Editing a minibinder against a CARDB domain-containing protein

Target sequence: MDAVIQVVVDVNAAENELYGTMSVKNLGKVPVYVDVRYIPQGKYLSSDPLHVVCDGKNIRFSGSRYNLGRGEYYKIEPGESEVSGNVELARNYLIPPGNHNCNFYMNVWATTDPVVINDDRAADFFETRSNVFNLEVNNSHYEKVYNENH

Starting binder, the first template: MKNKKEAEVKLTFNFKFDGKEPQIFEIEINFVGEEGLKYAEDWLKEIEEAVAEKVEDPELLKKMKETLRKGVEEAIKELKEKLK

The predicted pose of the binder on its target:
Amino acid sequence: MDAVIQVVVDVNAAENELYGTMSVKNLGKVPVYVDVRYIPQGKYLSSDPLHVVCDGKNIRFSGSRYNLGRGEYYKIEPGESEVSGNVELARNYLIPPGNHNCNFYMNVWATTDPVVINDDRAADFFETRSNVFNLEVNNSHYEKVYNENH
Amino acid sequence: MKNKKEAEVKLTFNFKFDGKEPQIFEIEINFVGEEGLKYAEDWLKEIEEAVAEKVEDPELLKKMKETLRKGVEEAIKELKEKLK
């Protein structure tokens, strides 16, 4: 198959913070197109790209996802990569207080057809799953601060 | 019974407007638990900034921002009721 991508998720915890980087490398022979929302360039998510599972339980996404026009795509040439910024995850994936064993991964849909990026309805997309990144997360924030402040 | 601390409100906007090319803005915000209350203003501002980069007409932008804010305020009120 002429189209092959490698998807990598890396997560780092630092003192009550949780950051992630996401990358896609084109290992194939033709250009591929990947929605920009899988690979955010800024500090914050604009969609829900990750699957987060802690202690065998899915962590729900709290936040926004938006599409402001037609889908926007990175064009990734053979041998090239797109790499995200250092993206904050903690405010969107609400891991409970205490110590938890968490898995982070994503499924990326990509296409080789440049005409499709102008009309999503006729998409010939293929799916690639990232590595499963395992991390022990110790969330020490108090979840009851809200009740005392309202 | 459901976990009261993890109450959820989902808010959806669909804006359609004319221009050089027809634009459809689809915006969804999921407010979960107390963290949804904590970050709601931040998400609203981030969406407003993203919309402002795409909308050139200042009167349209003002109306869209007002619609977004009113929707978020209603969602927060609903979320607070669910968290009681």

Every structure and binding outcome here is a computed prediction, not a measurement.

1. Q: In the binder's second strand, Ile29 grazes target Gly63 and Ser64, while Asn30 hydrogen-bonds to target Phe61, Ser62 and Gly63. Would Ile29Ser + Asn30Pro be a stronger or a weaker candidate? A: Far weaker, the prediction suggests. No reliable bound arrangement emerges. Proline lacks a backbone NH and may disrupt strand pairing, though losing isoleucine could also matter.

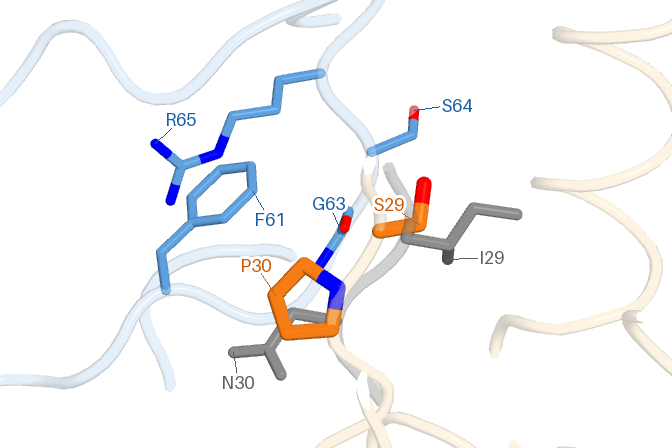
Ile29Ser + Asn30Pro overlaid on the template's pose near target Phe61 and Gly63, with old side chains gray, new ones orange and target residues blue. These views use one predicted model apiece and draw its polar contacts as dashes; the text follows the consensus of the predictions, so the two can differ.

2. Q: Binder Glu26 pairs backbones with target Asn67, and Glu46, in the second helix, rests on target Tyr44 and forms a salt bridge with Arg91. How does Glu26Lys + Glu46Lys fare against the template? A: It is predicted to fare much worse. Its placement is uncertain. Lys46 could repel target Arg91, but either charge reversal may contribute.

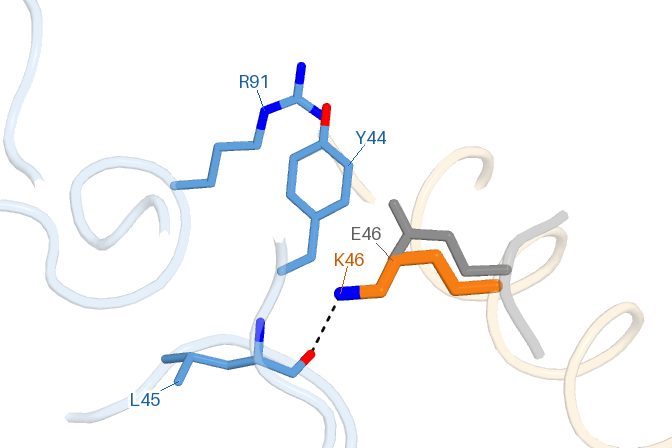
Glu46Lys beside target Tyr44 and Arg91.

3. Q: On the binder's second strand, Ile27 lies against target Tyr66 and Leu68, and Phe31 skims target Ser62. Can Ile27Phe + Phe31Thr out-bind the template? A: No, it is predicted to fall far short. No convincing complex forms. The added ring may crowd the interface, or the lost one may have supported the binder's fold.

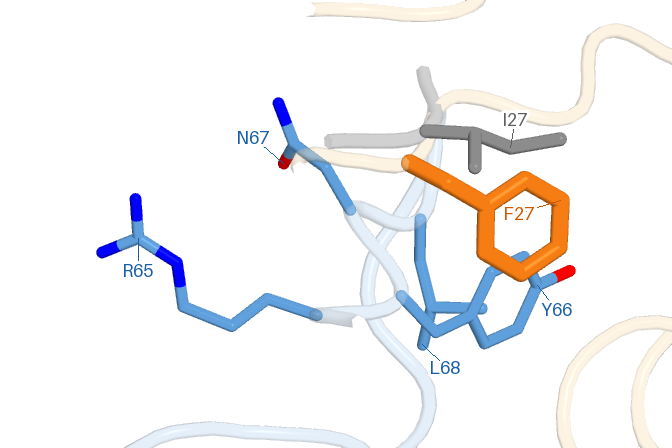
Ile27Phe beside target Tyr66 and Leu68.

4. Q: Binder Phe25 covers target Leu68 and Gly69, next to Glu26's backbone pairing with target Asn67. Would Phe25Ser + Glu26Trp be a step backward? A: Yes, predicted binding worsens sharply. The variant cannot be placed with confidence. Serine probably gives up useful nonpolar packing, while tryptophan's share is unknown.

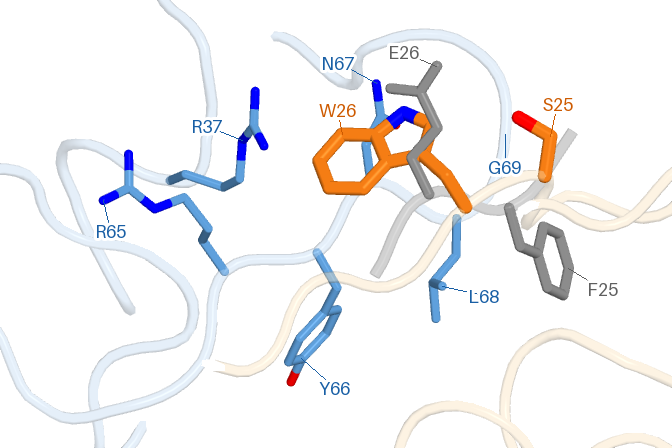
Phe25Ser + Glu26Trp overlaid on the template's pose near target Asn67, Leu68 and Gly69.

5. Q: Binder Asn30 bonds to target Phe61 through Gly63, and binder Glu46 meets target Tyr44 and Arg91. Which bin fits Asn30Tyr + Glu46Tyr: stronger binder, weaker binder or no change? A: A much weaker binder, as modelled. There are no dependable contacts to inspect. Two bulky rings may be hard to accommodate, and tyrosine cannot keep the salt bridge.

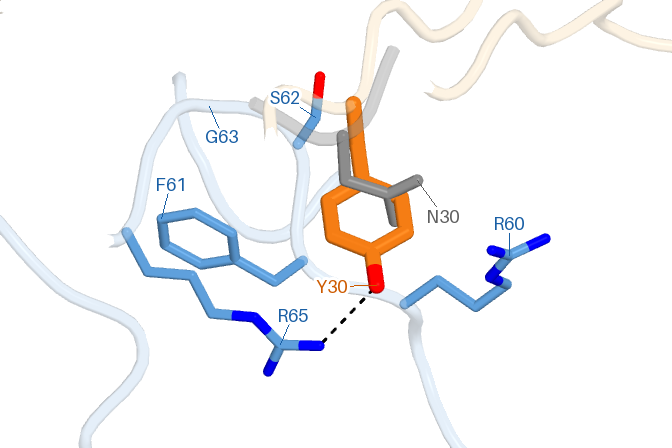
Asn30Tyr near target Phe61, Ser62 and Gly63.

6. Q: In the binder's second helix, Tyr39 leans on target Arg91, and Ile47 on target Ser64 and Tyr66. Does binding survive Tyr39Ala + Ile47Leu intact? A: No, it is expected to weaken greatly. The bound position is unresolved. Alanine removes an aromatic surface and leucine branches differently from isoleucine, so either could unsettle the helix's packing.

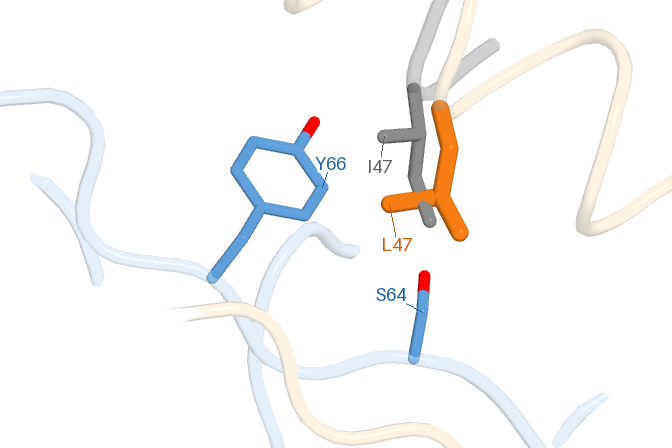
Ile47Leu beside target Ser64 and Tyr66.

7. Q: In the same helix, Glu35 touches target Leu94, and Trp43 covers target Ser62 and Gly63. Would Glu35Val + Trp43Glu be a stronger or a weaker candidate? A: Stronger, by prediction, and it becomes the template. Val35 contacts target Arg91 and Leu94. Glu43 still touches target Gly63, hydrogen-bonds to Ser64 and Asn92, and forms a salt bridge with Arg91. Binder Val32 and Lys38 also reach target Arg60 and Val145, respectively. A nonpolar group beside leucine and an acid beside arginine both seem better matches, though neither is tested alone.

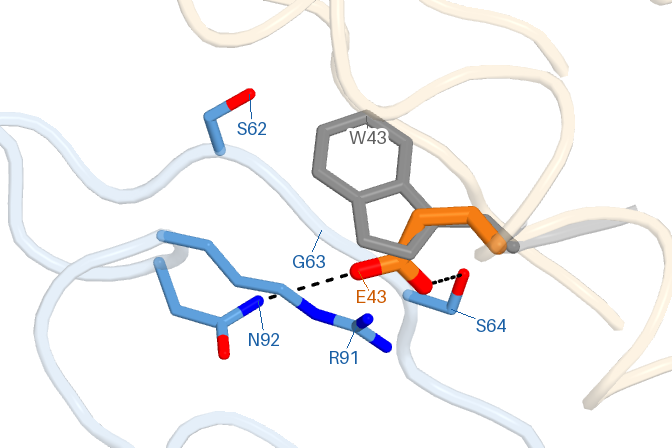
Trp43Glu among target Ser64, Arg91 and Asn92.

8. Q: Binder Val32, on the second strand, nestles against target Arg60, Ser62 and Leu94, while helix residue Glu34 touches target Asn149. How does Val32Ala + Glu34Ser compare with the template? A: It fares far worse in the prediction. Ala32 keeps the Arg60 contact and a backbone bond to Ser62 but loses Leu94, and Ser34 finds no lasting partner. The shorter side chains probably leave this patch underfilled.

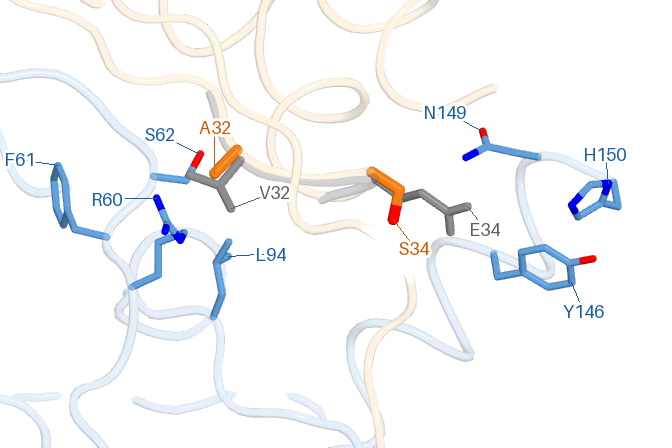
Val32Ala + Glu34Ser near target Arg60, Ser62, Leu94 and Asn149.

9. Q: Glu6, in the binder's first helix, bonds through its backbone to target Arg60, and binder Glu46 engages target Tyr44 and Arg91. Can Glu6Ile + Glu46Asp out-bind the template? A: No, its computed binding falls short. Ile6 only brushes Arg60, while Asp46 keeps both partners. Binder Val32 loses target Arg60, and binder Val35 loses target Arg91. The missing bond or the shorter acid may shift the fit.

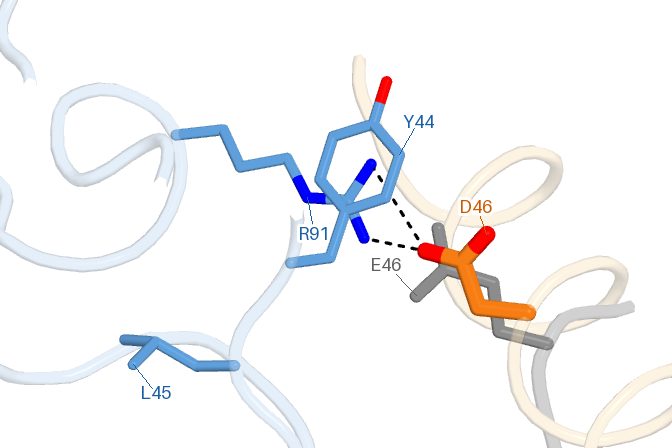
Glu46Asp beside target Tyr44 and Arg91.

10. Q: Binder Phe25 lies over target Leu68 and Gly69, and binder Asn30's side chain bonds to the backbone of target Phe61. Would Phe25Met + Asn30Leu be a step backward? A: No, the prediction is more like standing still, and the template stays. Met25 retains Leu68. Leu30 loses the Phe61 bond but keeps the backbone bonds to target Ser62 and Gly63, suggesting that these matter more.

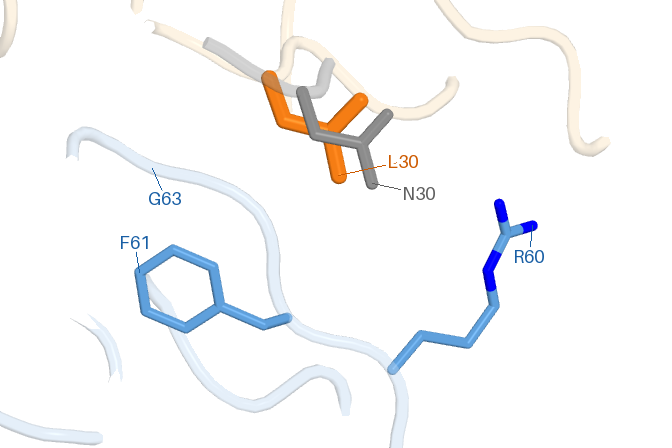
Asn30Leu near target Arg60, Phe61 and Gly63.

11. Q: Binder Phe25 contacts target Leu68 and Gly69, while binder Glu46 touches target Tyr44 and pairs its charge with Arg91. Does Phe25Met + Glu46Tyr sort as stronger, weaker or unchanged? A: A far weaker predicted binder. Met25 retains Leu68, and Tyr46 touches both old partners without a salt bridge. Binder Ile27, Val35 and Lys38 lose target Leu68, Arg91 and Val145, respectively. Since variant 10 tolerates methionine, the lost acid is the likelier cause, though it is not isolated.

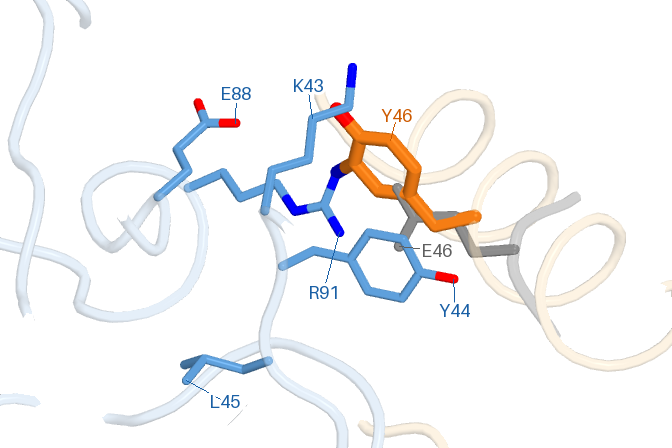
Glu46Tyr beside target Tyr44 and Arg91.

12. Q: Binder Tyr39 rests on target Arg91, and binder Glu43 engages target Gly63, Ser64, Arg91 and Asn92. Does binding survive Tyr39Asn + Glu43Asn intact? A: No, modelled binding weakens severely. No trustworthy complex results. Asparagine offers neither a broad ring nor a negative charge, so the binder plausibly loses two holds on Arg91 together.

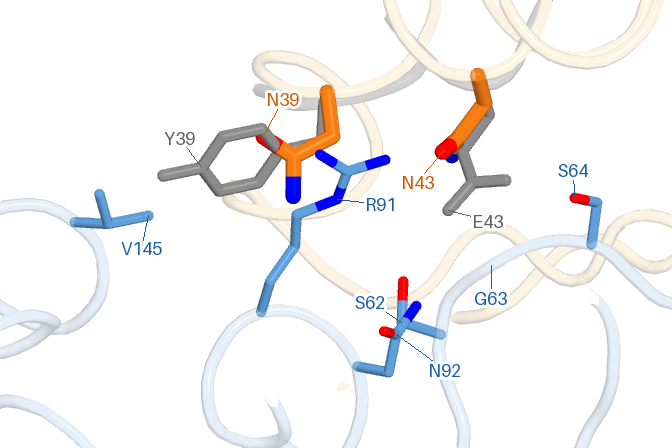
Tyr39Asn + Glu43Asn near target Ser64, Arg91 and Asn92.

13. Q: Binder Glu6 has a backbone bond to target Arg60, and binder Glu34 touches target Asn149. Would Glu6Trp + Glu34Leu be a stronger or a weaker candidate? A: Neither; it is predicted to be about equivalent, so the template stays. Trp6 keeps the bond and lies against target Arg60 and Leu94, Leu34 meets target Tyr146, and binder Val32 loses Arg60. Gains and losses may cancel.

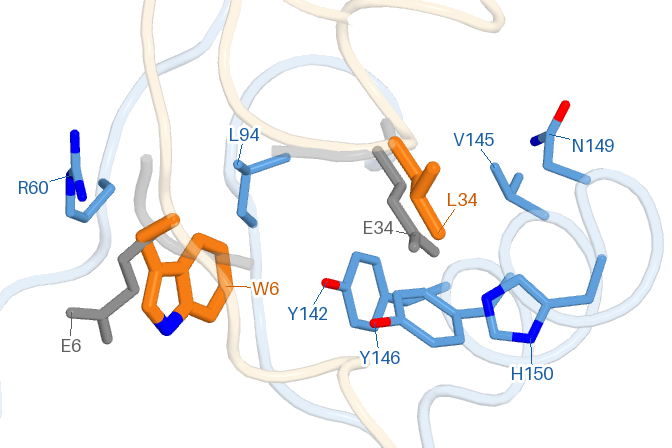
Glu6Trp + Glu34Leu near target Arg60, Leu94, Tyr146 and Asn149.

14. Q: On the binder's second strand, Glu26 pairs backbones with target Asn67, and Phe31 grazes target Ser62. How does Glu26Asn + Phe31Leu fare against the template? A: It is predicted to fare better and becomes the template. Both positions keep their contacts, while binder Val32 loses target Arg60. These contacts do not explain the gain.

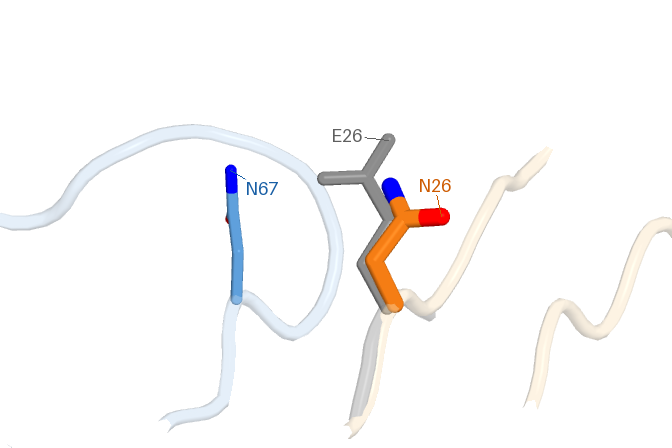
Glu26Asn beside target Asn67.

15. Q: Binder Asn30 bonds to target Phe61, Ser62 and Gly63, and binder Ile47 sits against target Ser64 and Tyr66. Can Asn30Asp + Ile47Ala out-bind the template? A: Yes, by prediction it can, and both edits carry forward. Asp30 keeps only the backbone bonds, and Ala47's backbone bonds to Tyr66. Binder Phe17 gains target Leu68, and binder Phe25 gains target Tyr66 and Asn67. Meanwhile binder Ile27 loses Leu68, Glu28 its salt bridge to target Arg65, and Glu43 its bond to target Asn92. Alanine may let the surfaces settle differently, and aspartate may suit the target's nearby arginines.

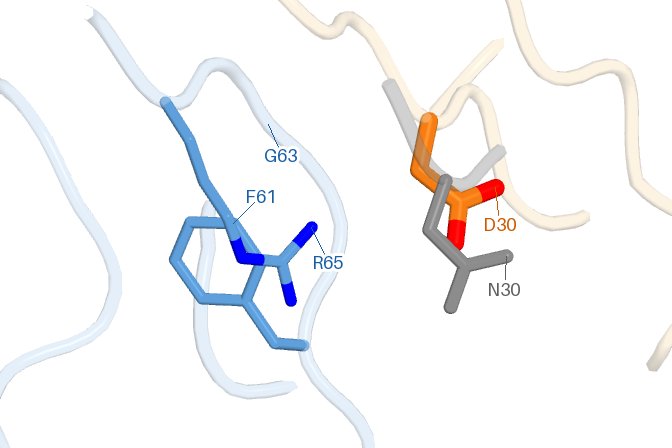
Asn30Asp near target Phe61, Gly63 and Arg65.

16. Q: Lys5, in the binder's first helix, skims target Tyr142, and binder Asp30 makes backbone bonds to target Ser62 and Gly63. Would Lys5Leu + Asp30Asn be a step backward? A: Yes, predicted binding worsens greatly, and the template stays. Leu5 lightly touches target Arg60, Leu94 and Tyr142. Asn30 regains the bond to target Phe61, but binder Phe17 loses target Leu68. These small shifts hardly explain so large a drop, and either edit could be responsible.

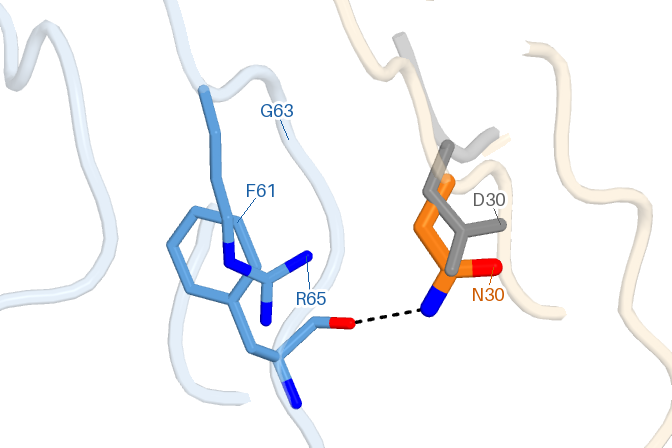
Asp30Asn near target Phe61, Gly63 and Arg65.

The best design is variant 15, predicted to bind far better than the start. It carries Glu26Asn + Asn30Asp + Phe31Leu + Glu35Val + Trp43Glu + Ile47Ala.

Final sequence: MKNKKEAEVKLTFNFKFDGKEPQIFNIEIDLVGEVGLKYAEDELKEAEEAVAEKVEDPELLKKMKETLRKGVEEAIKELKEKLK

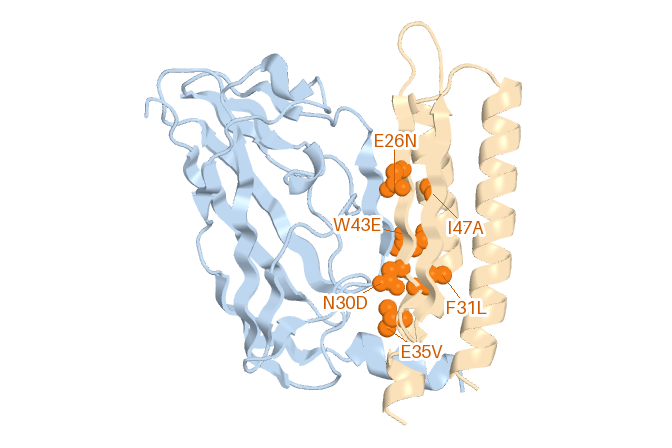
The final complex, with the target pale blue, the binder pale orange and side chains that differ from the start as orange spheres.

The predictions favor a binder strand whose positions 24, 26, 28 and 30 pair backbones with target Gly69, Asn67, Arg65 and Gly63. Around it they favor nonpolar side chains: phenylalanine or methionine at 25 and isoleucine at 27 by target Tyr66 and Leu68, and valines at 32 and 35 against target Leu94. On the helix, they favor glutamates at 43 and 46 and tyrosine at 39, all meeting target Arg91. Binder Asn26 with Leu31, and Asp30 with Ala47, are favored as pairs.

The predictions disfavor variants that put proline in the paired strand, substitute aromatic rings at 27 or 30, place small side chains at 25, 32 or 39, or remove the acids facing Arg91. Because every variant carries two edits, these single-position preferences remain inferences.